# Design review: an antibody Fv against a DUF4160 domain-containing protein

The target was a bacterial DUF4160 domain-containing protein.

Target sequence: MPKVSEFLGISVYVYYEDHPPPHFHVVYSGDEAVILIDHLRVTRGRLPPRVFGLVLEWAFQHRLELGEVWRQAQAFEPLTRIPPLE

Starting Fv, numbered sequentially along its heavy (H:) and light (L:) chains: VH: EVQLVQSGAEVKKPGESLKISCKGSGYFFSVRFIGWVRQMPGKGLEWMGDIDTIDDKTTYSEKFKVQVTISADKSISTAYLQWSSLKASDTAMYYCAREKPLKLESPSGPLKYWGQGTLVTVSS VL: DIVMTQTPLSLSVTPGQPASISCRSSQSLLDSKGDNLLHWYLQKPGQSPQLLIYKASTRASGVPDRFSGSGSGTDFTLKISRVEAEDVGVYYCSQTLQTPHTFGQGTKVEIK

In silico complex, binder last:
């Protein structure tokens, strides 16, 4: 539900009260994946290869921001938006 | 960070073959379009073509289509530009570049990341 | 092929003064989403080209705000509000709407 970034038709979400380990959700068209923040490994779902590569590049650029947004979600704070892939 | 490092300058004679390289840093290389741009001495920039590193599909400017071959080796994050038989008119600076993607399915974006260039000199 | 025509081809500017470079394409550069696939580069002496402006008017990351782009369709302009010594080099416009991607001839900017 809470969208924290969007680029190239790719949407990124971090949910309140989600279970550890820290992760984010990615939606593109009919595909969805759950990706660990610390290792950038898919734990659920799948993405087309080019979409996955773009998400990985974005996540490396914003690793610190993703970690902070996860902390905010666990603390029920407003989630900071993360800039799109540059 | 994204970096593109090209192979060193080359001095060749007409008729010789040559393969120059463009190595990308990090594993993001294998899901991108890599383009090649020529700059003849004292002249402007010319797009030669590109390669989609997912499926190795190449697109060439018609001017260069029979002149060069563009290829890639994903296992070492490297793109190549090669000639089977060099001409003196191939003397130029050659850049590899990676786009800032604007569309997922085609290389319609600007070239944001550039290699340092490879000077190729062909003289008898 | 889409022909890109730059004017002027050479520009000599007093430091602190504005500069303006025109780029015209032989056909519209609007894509189906209404974006202009026209980009501007600077090649400083002895360096690789660097991206300044993409999609006609969006500054690339790290580009000073004295650079601005405008225009649509076939007519585009790059403006430098106050030229600095570091702005010396050759400026190119480029289109990525269709292959082959094409560049303008370049505009050499120098300090007088």
């Amino acid at each position: 539900m809470p969208k924290v970034s969007e680029f190239l038709g790719i949407s990124v979400y971090v949910y309140y009260e989600d279970h550890p380990p820290p992760h984010f959700h990615v939606v593109y068209s009919g595909d969805e994946a759950v990706i660990l923040i610390d290792h950038l490994r898919v734990t659920r779902g799948r993405l087309p290869p080019r979409v996955f590569g773009l998400v990985l590049e974005w996540a490396f650029q914003h690793r610190l921001e993703l970690g902070e947004v996860w902390r905010q979600a666990q603390a029920f704070e407003p989630l900071t938006r993360i800039p799109p892939l540059e | 960070e994204v970096q593109l490092v090209q192979s060193g300058a080359e001095v060749k004679k007409p008729g010789e073959s040559l393969k120059i390289s463009c190595k990308g840093s990090g594993y993001f290389f294998s899901v991108r379009f890599i383009g090649w741009v020529r700059q003849m001495p004292g002249k402007g920039l010319e797009w030669m073509g590109d390669i989609d590193t997912i499926d190795d599909k190449t697109t060439y400017s018609e001017k260069f289509k029979v002149q060069v071959t563009i290829s890639a080796d994903k296992s070492i994050s490297t793109a190549y530009l090669q000639w089977s038989s060099l001409k003196a008119s191939d003397t130029a600076m050659y850049y590899c570049a990676r786009e800032k993607p604007l569309k997922l399915e085609s290389p319609s974006g600007p070239l944001k990341y550039w290699g340092q260039g490879t000077l190729v000199t062909v003289s008898s | 092929d889409i022909v890109m025509t730059q004017t002027p081809l050479s520009l000599s500017v007093t430091p602190g003064q504005p500069a303006s470079i025109s780029c015209r394409s032989s056909q519209s550069l609007l894509d189906s989403k209404g974006d202009n696939l026209l980009h501007w580069y600077l090649q400083k002496p002895g360096q690789s080209p660097q991206l300044l402006i993409y999609k006609a008017s969006t500054r690339a990351s790290g580009v000073p705000d004295r650079f601005s782009g405008s225009g649509s369709g076939t007519d585009f302009t790059l403006k430098i509000s106050r030229v600095e010594a570091e702005d010396v080099g050759v400026y190119y416009c480029s289109q990525t709407l269709q292959t082959p991607h094409t560049f303008g001839q370049g505009t050499k900017v120098e300090i007088k």

All structures here were computed, and every binding outcome is a prediction drawn from them rather than a measurement.

## 1. H:L104D

With H:L104D, the predicted affinity for the target fell sharply. In the starting design, H:Leu104 of CDR-H3 lay against target Leu8, Tyr28 and Arg50 and made a backbone hydrogen bond to Arg50. The variant could not be placed reliably, so its contacts were unknown. Putting a short, charged side chain into a largely nonpolar site was probably costly, even with an arginine nearby.

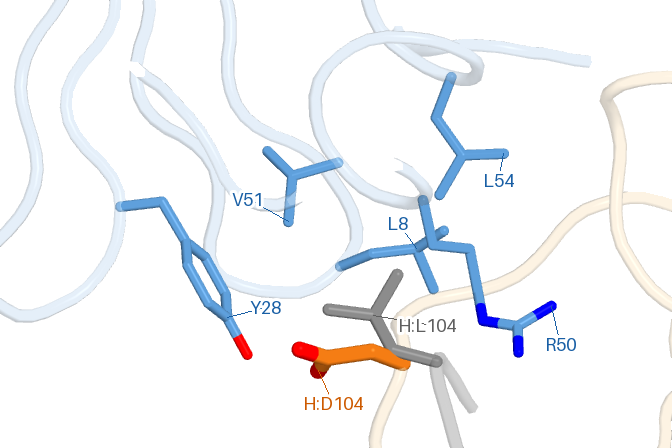
H:L104D laid onto the earlier design's pose, with the old side chain in gray, the new one in orange, and target Leu8, Tyr28, Arg50, Val51 and Leu54 in blue. These views use one predicted model apiece and draw its polar contacts as dashes; a bond that most other predictions lack is treated as absent in the text.

## 2. H:P101E

The predicted consequence of H:P101E for complex formation was a loss. H:Pro101, also in CDR-H3, had rested against target Leu8. No dependable pose emerged for the glutamate variant, but a carboxylate would plausibly make a poor neighbor for that leucine. The starting design remained the current lead.

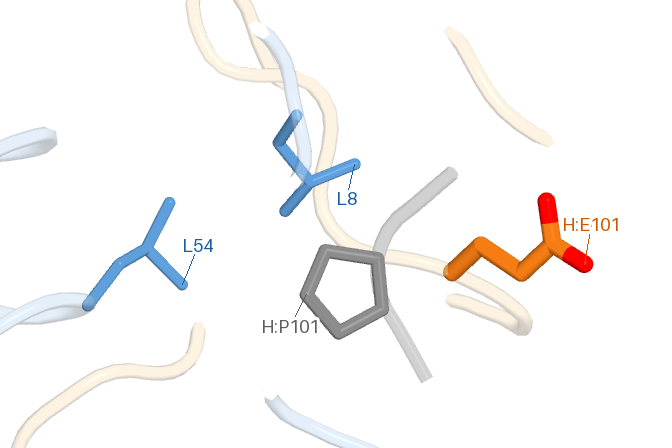
H:P101E beside target Leu8 and Leu54.

## 3. H:Y27G

According to the structural model, H:Y27G decreased binding to the target. H:Tyr27 in CDR-H1 had contacted Leu56 and Phe60 on a target helix. Glycine removed the ring and may also have loosened the loop, although the variant's pose was too uncertain to confirm either explanation. The change was dropped.

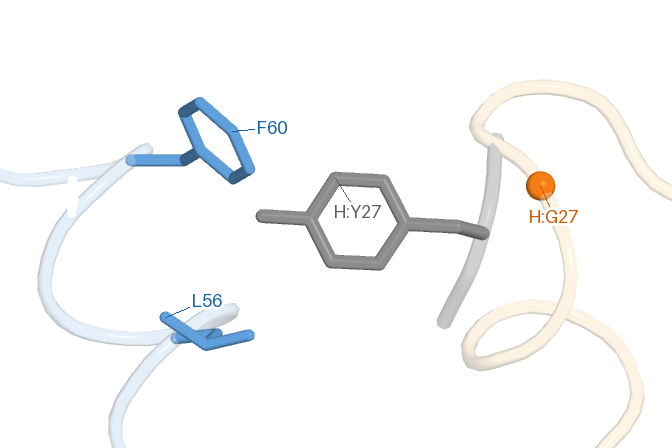
H:Y27G superimposed on the earlier design's pose, with target Leu56 and Phe60.

## 4. H:K100G

Following H:K100G, predicted binding was essentially unaltered. H:Lys100 in CDR-H3 had leaned on the target's terminal Glu86 and hydrogen-bonded to its backbone. Glycine held no lasting contact, and the salt bridge from H:Arg98 to target Glu57 also disappeared. These polar interactions apparently contributed little net benefit. The current lead kept its lysine.

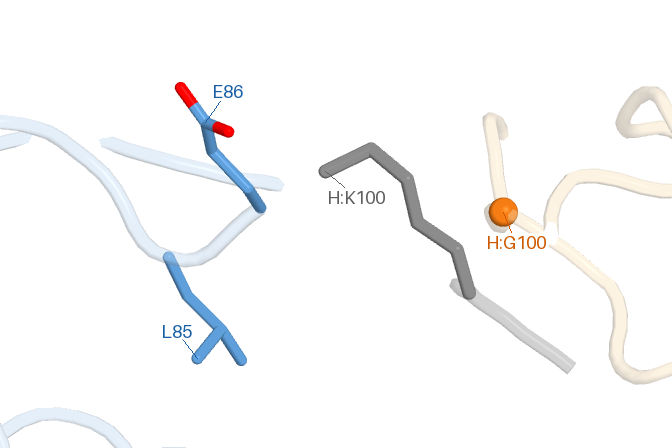
H:K100G near target Leu85 and Glu86.

## 5. H:L104F

With H:L104F, the computed affinity fell. Phenylalanine preserved the nonpolar character of the leucine that had met target Leu8, Tyr28 and Arg50, but the variant gave no trustworthy pose. Taken with the aspartate result, this suggested that the site was sensitive to shape as well as polarity. Leucine stayed.

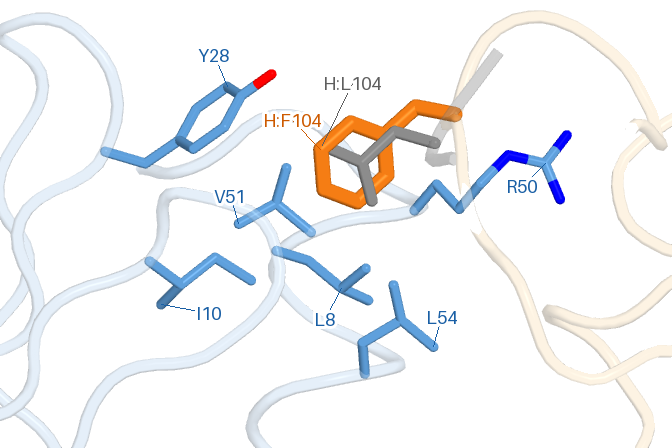
H:L104F among target Leu8, Ile10, Tyr28, Arg50, Val51 and Leu54.

## 6. H:R32H

For H:R32H, the predicted effect on complex formation was a gain. H:Arg32 in CDR-H1 had contacted target Leu54 and formed a salt bridge with Glu57, whereas histidine met Glu57 through a hydrogen bond. Elsewhere, H:Leu104 reached target Ile10 and H:Pro107 settled against target Arg50. Packing was lost between H:Phe33 and Arg50 and between H:Lys100 and Glu86, as was the backbone hydrogen bond from H:Leu104 to Arg50.

The more compact histidine may have let CDR-H3 sit better while still giving Glu57 a polar partner. This variant became the current lead.

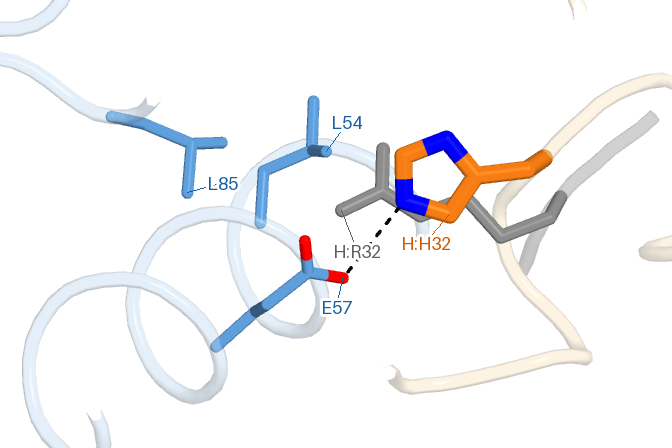
H:R32H with target Leu54, Glu57 and Leu85.

## 7. H:K103V

In the structural model, H:K103V left binding about the same. H:Lys103 in CDR-H3 only grazed target Leu8, and valine did no more. A nonpolar side chain probably had little to offer at a position so loosely engaged with the target. The change was not carried forward.

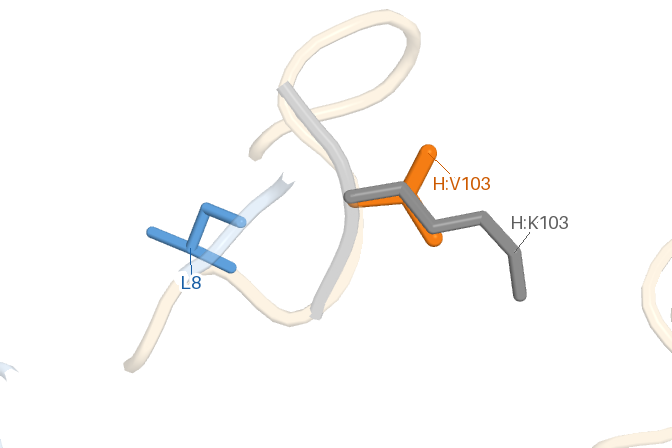
H:K103V next to target Leu8.

## 8. H:Y27D

Following H:Y27D, modelled binding was little changed. In the current lead, H:Tyr27 merely brushed target Glu57, and aspartate made similarly faint contact with Phe60. H:Phe28 gained packing against target Phe60, while target Arg50 recovered its contact with H:Phe33 and its backbone hydrogen bond with H:Leu104. In exchange, H:Leu104 left target Ile10 and Leu54, and H:Pro107 left Arg50.

These shifts may have cancelled out. The ring seemed dispensable here, so the earlier loss with glycine could have reflected loop flexibility or the tyrosine's closer contacts in the starting design. Tyrosine was retained.

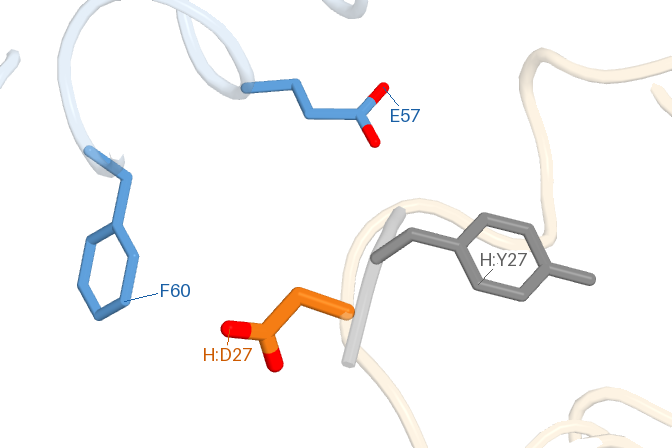
H:Y27D near target Glu57 and Phe60.

## 9. H:D52F

With H:D52F, the expected affinity stayed roughly where it was. H:Asp52 in CDR-H2 had formed a salt bridge with target Arg50, and phenylalanine lay against that arginine instead. H:Phe33 gained contact with Arg50 and H:Ile54 with target Pro49, while H:Leu104 lost target Leu54 and H:Pro107 lost Arg50. Aromatic rings can pair well with arginine, so the new packing may have offset the missing charge pair. The current lead kept aspartate.

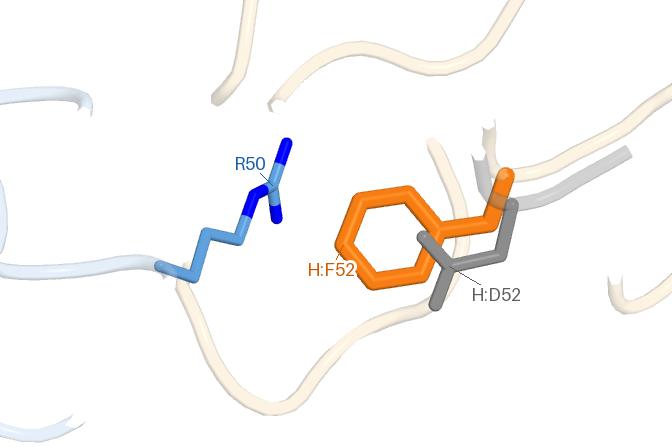
H:D52F beside target Arg50.

## 10. H:I54L

H:I54L brought a predicted gain in complex formation. Isoleucine at this CDR-H2 position had contacted target Arg50 alone, while leucine covered both Pro49 and Arg50 at the start of the helix. The two side chains are the same size, so moving the branch point away from the backbone probably improved the fit. The change joined H:R32H in the current lead.

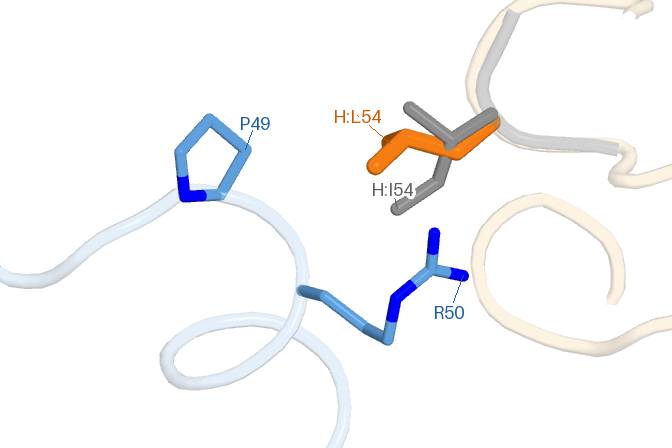
H:I54L with target Pro49 and Arg50.

## 11. H:F33P

According to the model, H:F33P decreased binding. H:Phe33 in CDR-H1 had only a glancing contact with target Arg50, and proline had no persistent contact at all. So small a difference did not readily explain the result. Proline may have distorted the backbone beside H:His32, or removed a ring that supported neighboring loops. Phenylalanine stayed.

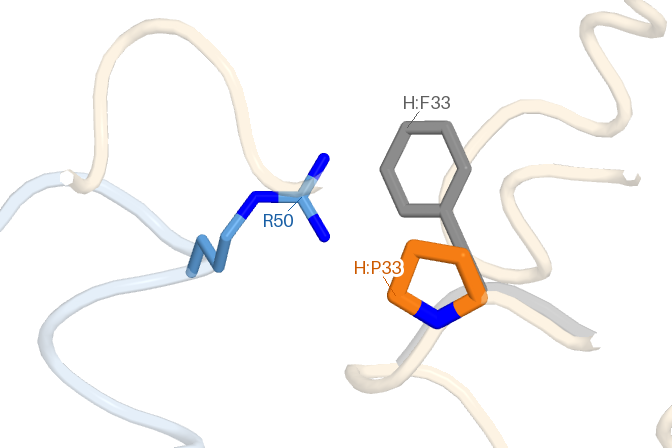
H:F33P near target Arg50.

## 12. H:L54S

Following H:L54S, predicted binding was greatly reduced. Serine traded the leucine's packing against target Pro49 and Arg50 for a hydrogen bond to Arg50, and H:His32 gained packing against target Glu57. Neither addition appeared to compensate for the lost nonpolar surface, perhaps because a small hydroxyl group is served nearly as well by water. The current lead kept H:Leu54.

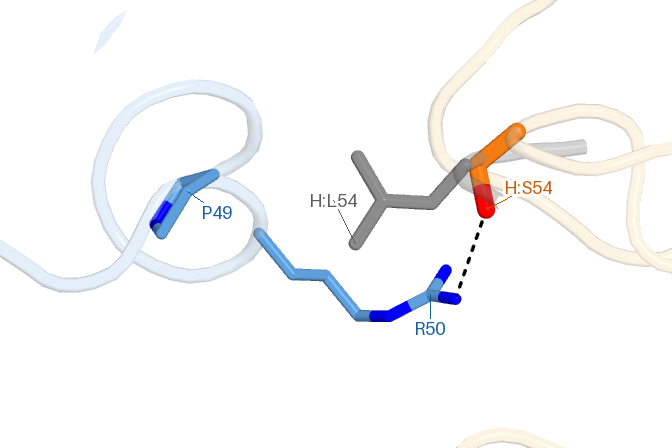
H:L54S beside target Pro49 and Arg50.

## 13. H:L104F

With H:L104F, now made alongside H:R32H and H:I54L, the predicted affinity fell steeply. Leucine had contacted target Leu8, Ile10, Tyr28 and Leu54. Phenylalanine kept Tyr28 and Leu54 but exchanged Leu8 and Ile10 for Arg50 and Val51, and H:Phe28 lost its backbone hydrogen bond to target Glu57. The rigid ring probably could not sit where leucine did and disturbed the wider interface, consistent with trial 5. The change was again dropped.

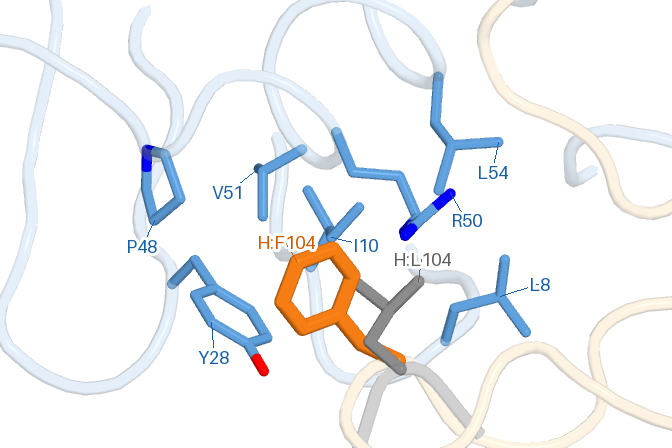
H:L104F among target Leu8, Ile10, Tyr28, Arg50, Val51 and Leu54.

## 14. H:P101I

The computed consequence of H:P101I for complex formation was a gain. Proline had touched only target Leu8, whereas isoleucine spanned Leu8 and target Leu54, the latter no longer contacted by H:Leu104. A branched aliphatic side chain seemed well matched to these leucines, which would also account for the poor showing of glutamate in trial 2. The change was added to the current lead.

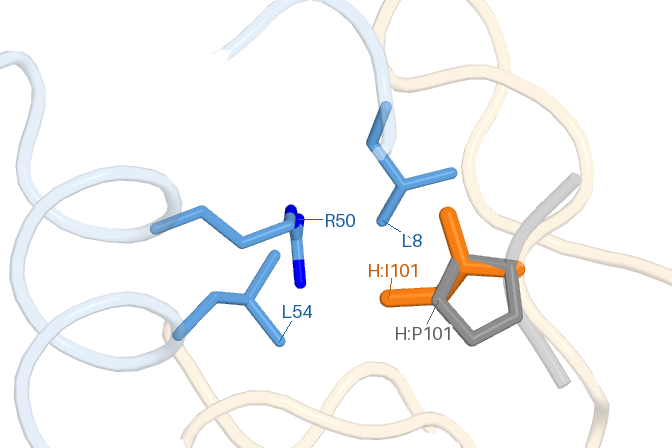
H:P101I with target Leu8, Arg50 and Leu54.

## 15. H:V31K

According to the structural model, H:V31K strongly decreased binding. H:Val31 in CDR-H1 had sat against target Gly53 and Leu54 and made a backbone hydrogen bond to Arg50. Lysine preserved that bond and the Gly53 contact but lost Leu54. A glycine lets a partner approach a helix closely, and this spot likely suited a compact nonpolar group far better than a long, charged one. Valine was retained.

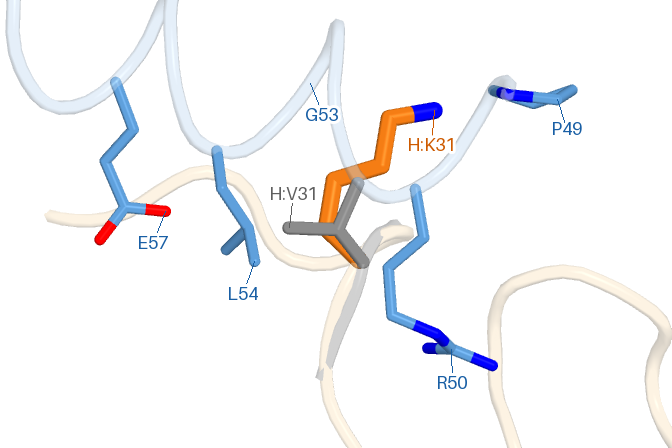
H:V31K near target Pro49, Arg50, Gly53, Leu54 and Glu57.

## The resulting design and what the predictions favored

The best design carried H:R32H, H:I54L and H:P101I. It was predicted to bind far better than the starting Fv, and its interface was modelled with confidence.

Final sequence: VH: EVQLVQSGAEVKKPGESLKISCKGSGYFFSVHFIGWVRQMPGKGLEWMGDIDTLDDKTTYSEKFKVQVTISADKSISTAYLQWSSLKASDTAMYYCAREKILKLESPSGPLKYWGQGTLVTVSS VL: DIVMTQTPLSLSVTPGQPASISCRSSQSLLDSKGDNLLHWYLQKPGQSPQLLIYKASTRASGVPDRFSGSGSGTDFTLKISRVEAEDVGVYYCSQTLQTPHTFGQGTKVEIK

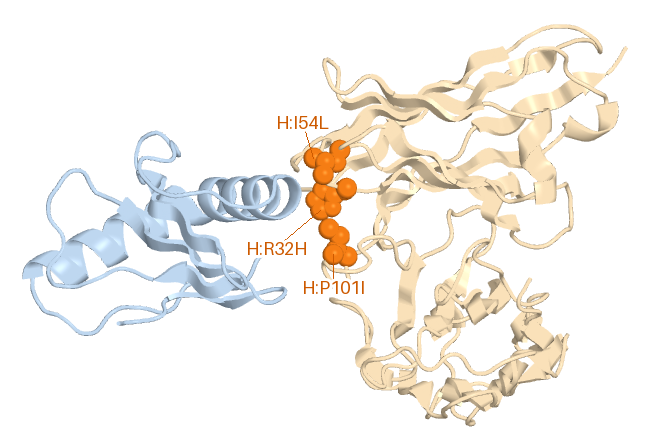
The whole final complex, with the target in pale blue, the binder in pale orange, and the side chains changed by H:R32H, H:I54L and H:P101I as orange spheres.

The heavy-chain loops carried the modelled interface, gripping the target's helical face from Pro49 to Phe60 and the adjoining patch of Leu8, Ile10 and Tyr28. Above all, the predictions favored well-fitted aliphatic side chains: H:Leu104 in that patch, H:Ile101 across target Leu8 and Leu54, H:Val31 over target Gly53 and Leu54, and H:Leu54 against target Arg50. H:Phe28 covered target Leu56, Glu57 and Phe60, and H:Pro107 met Arg50, although neither was varied.

Salt bridges appeared less important than fit. Opposite target Glu57, a hydrogen-bonding H:His32 was preferred to arginine, and opposite Arg50, phenylalanine did about as well as H:Asp52. H:Lys100 and H:Lys103 each tolerated the one replacement tried, and H:Tyr27 tolerated aspartate.

The predictions argued against glycine in place of H:Tyr27 and proline in place of H:Phe33. They also disfavored every charged or polar replacement tried at the aliphatic sites (H:V31K, H:L54S, H:P101E and H:L104D), as well as the added bulk of phenylalanine in place of H:Leu104.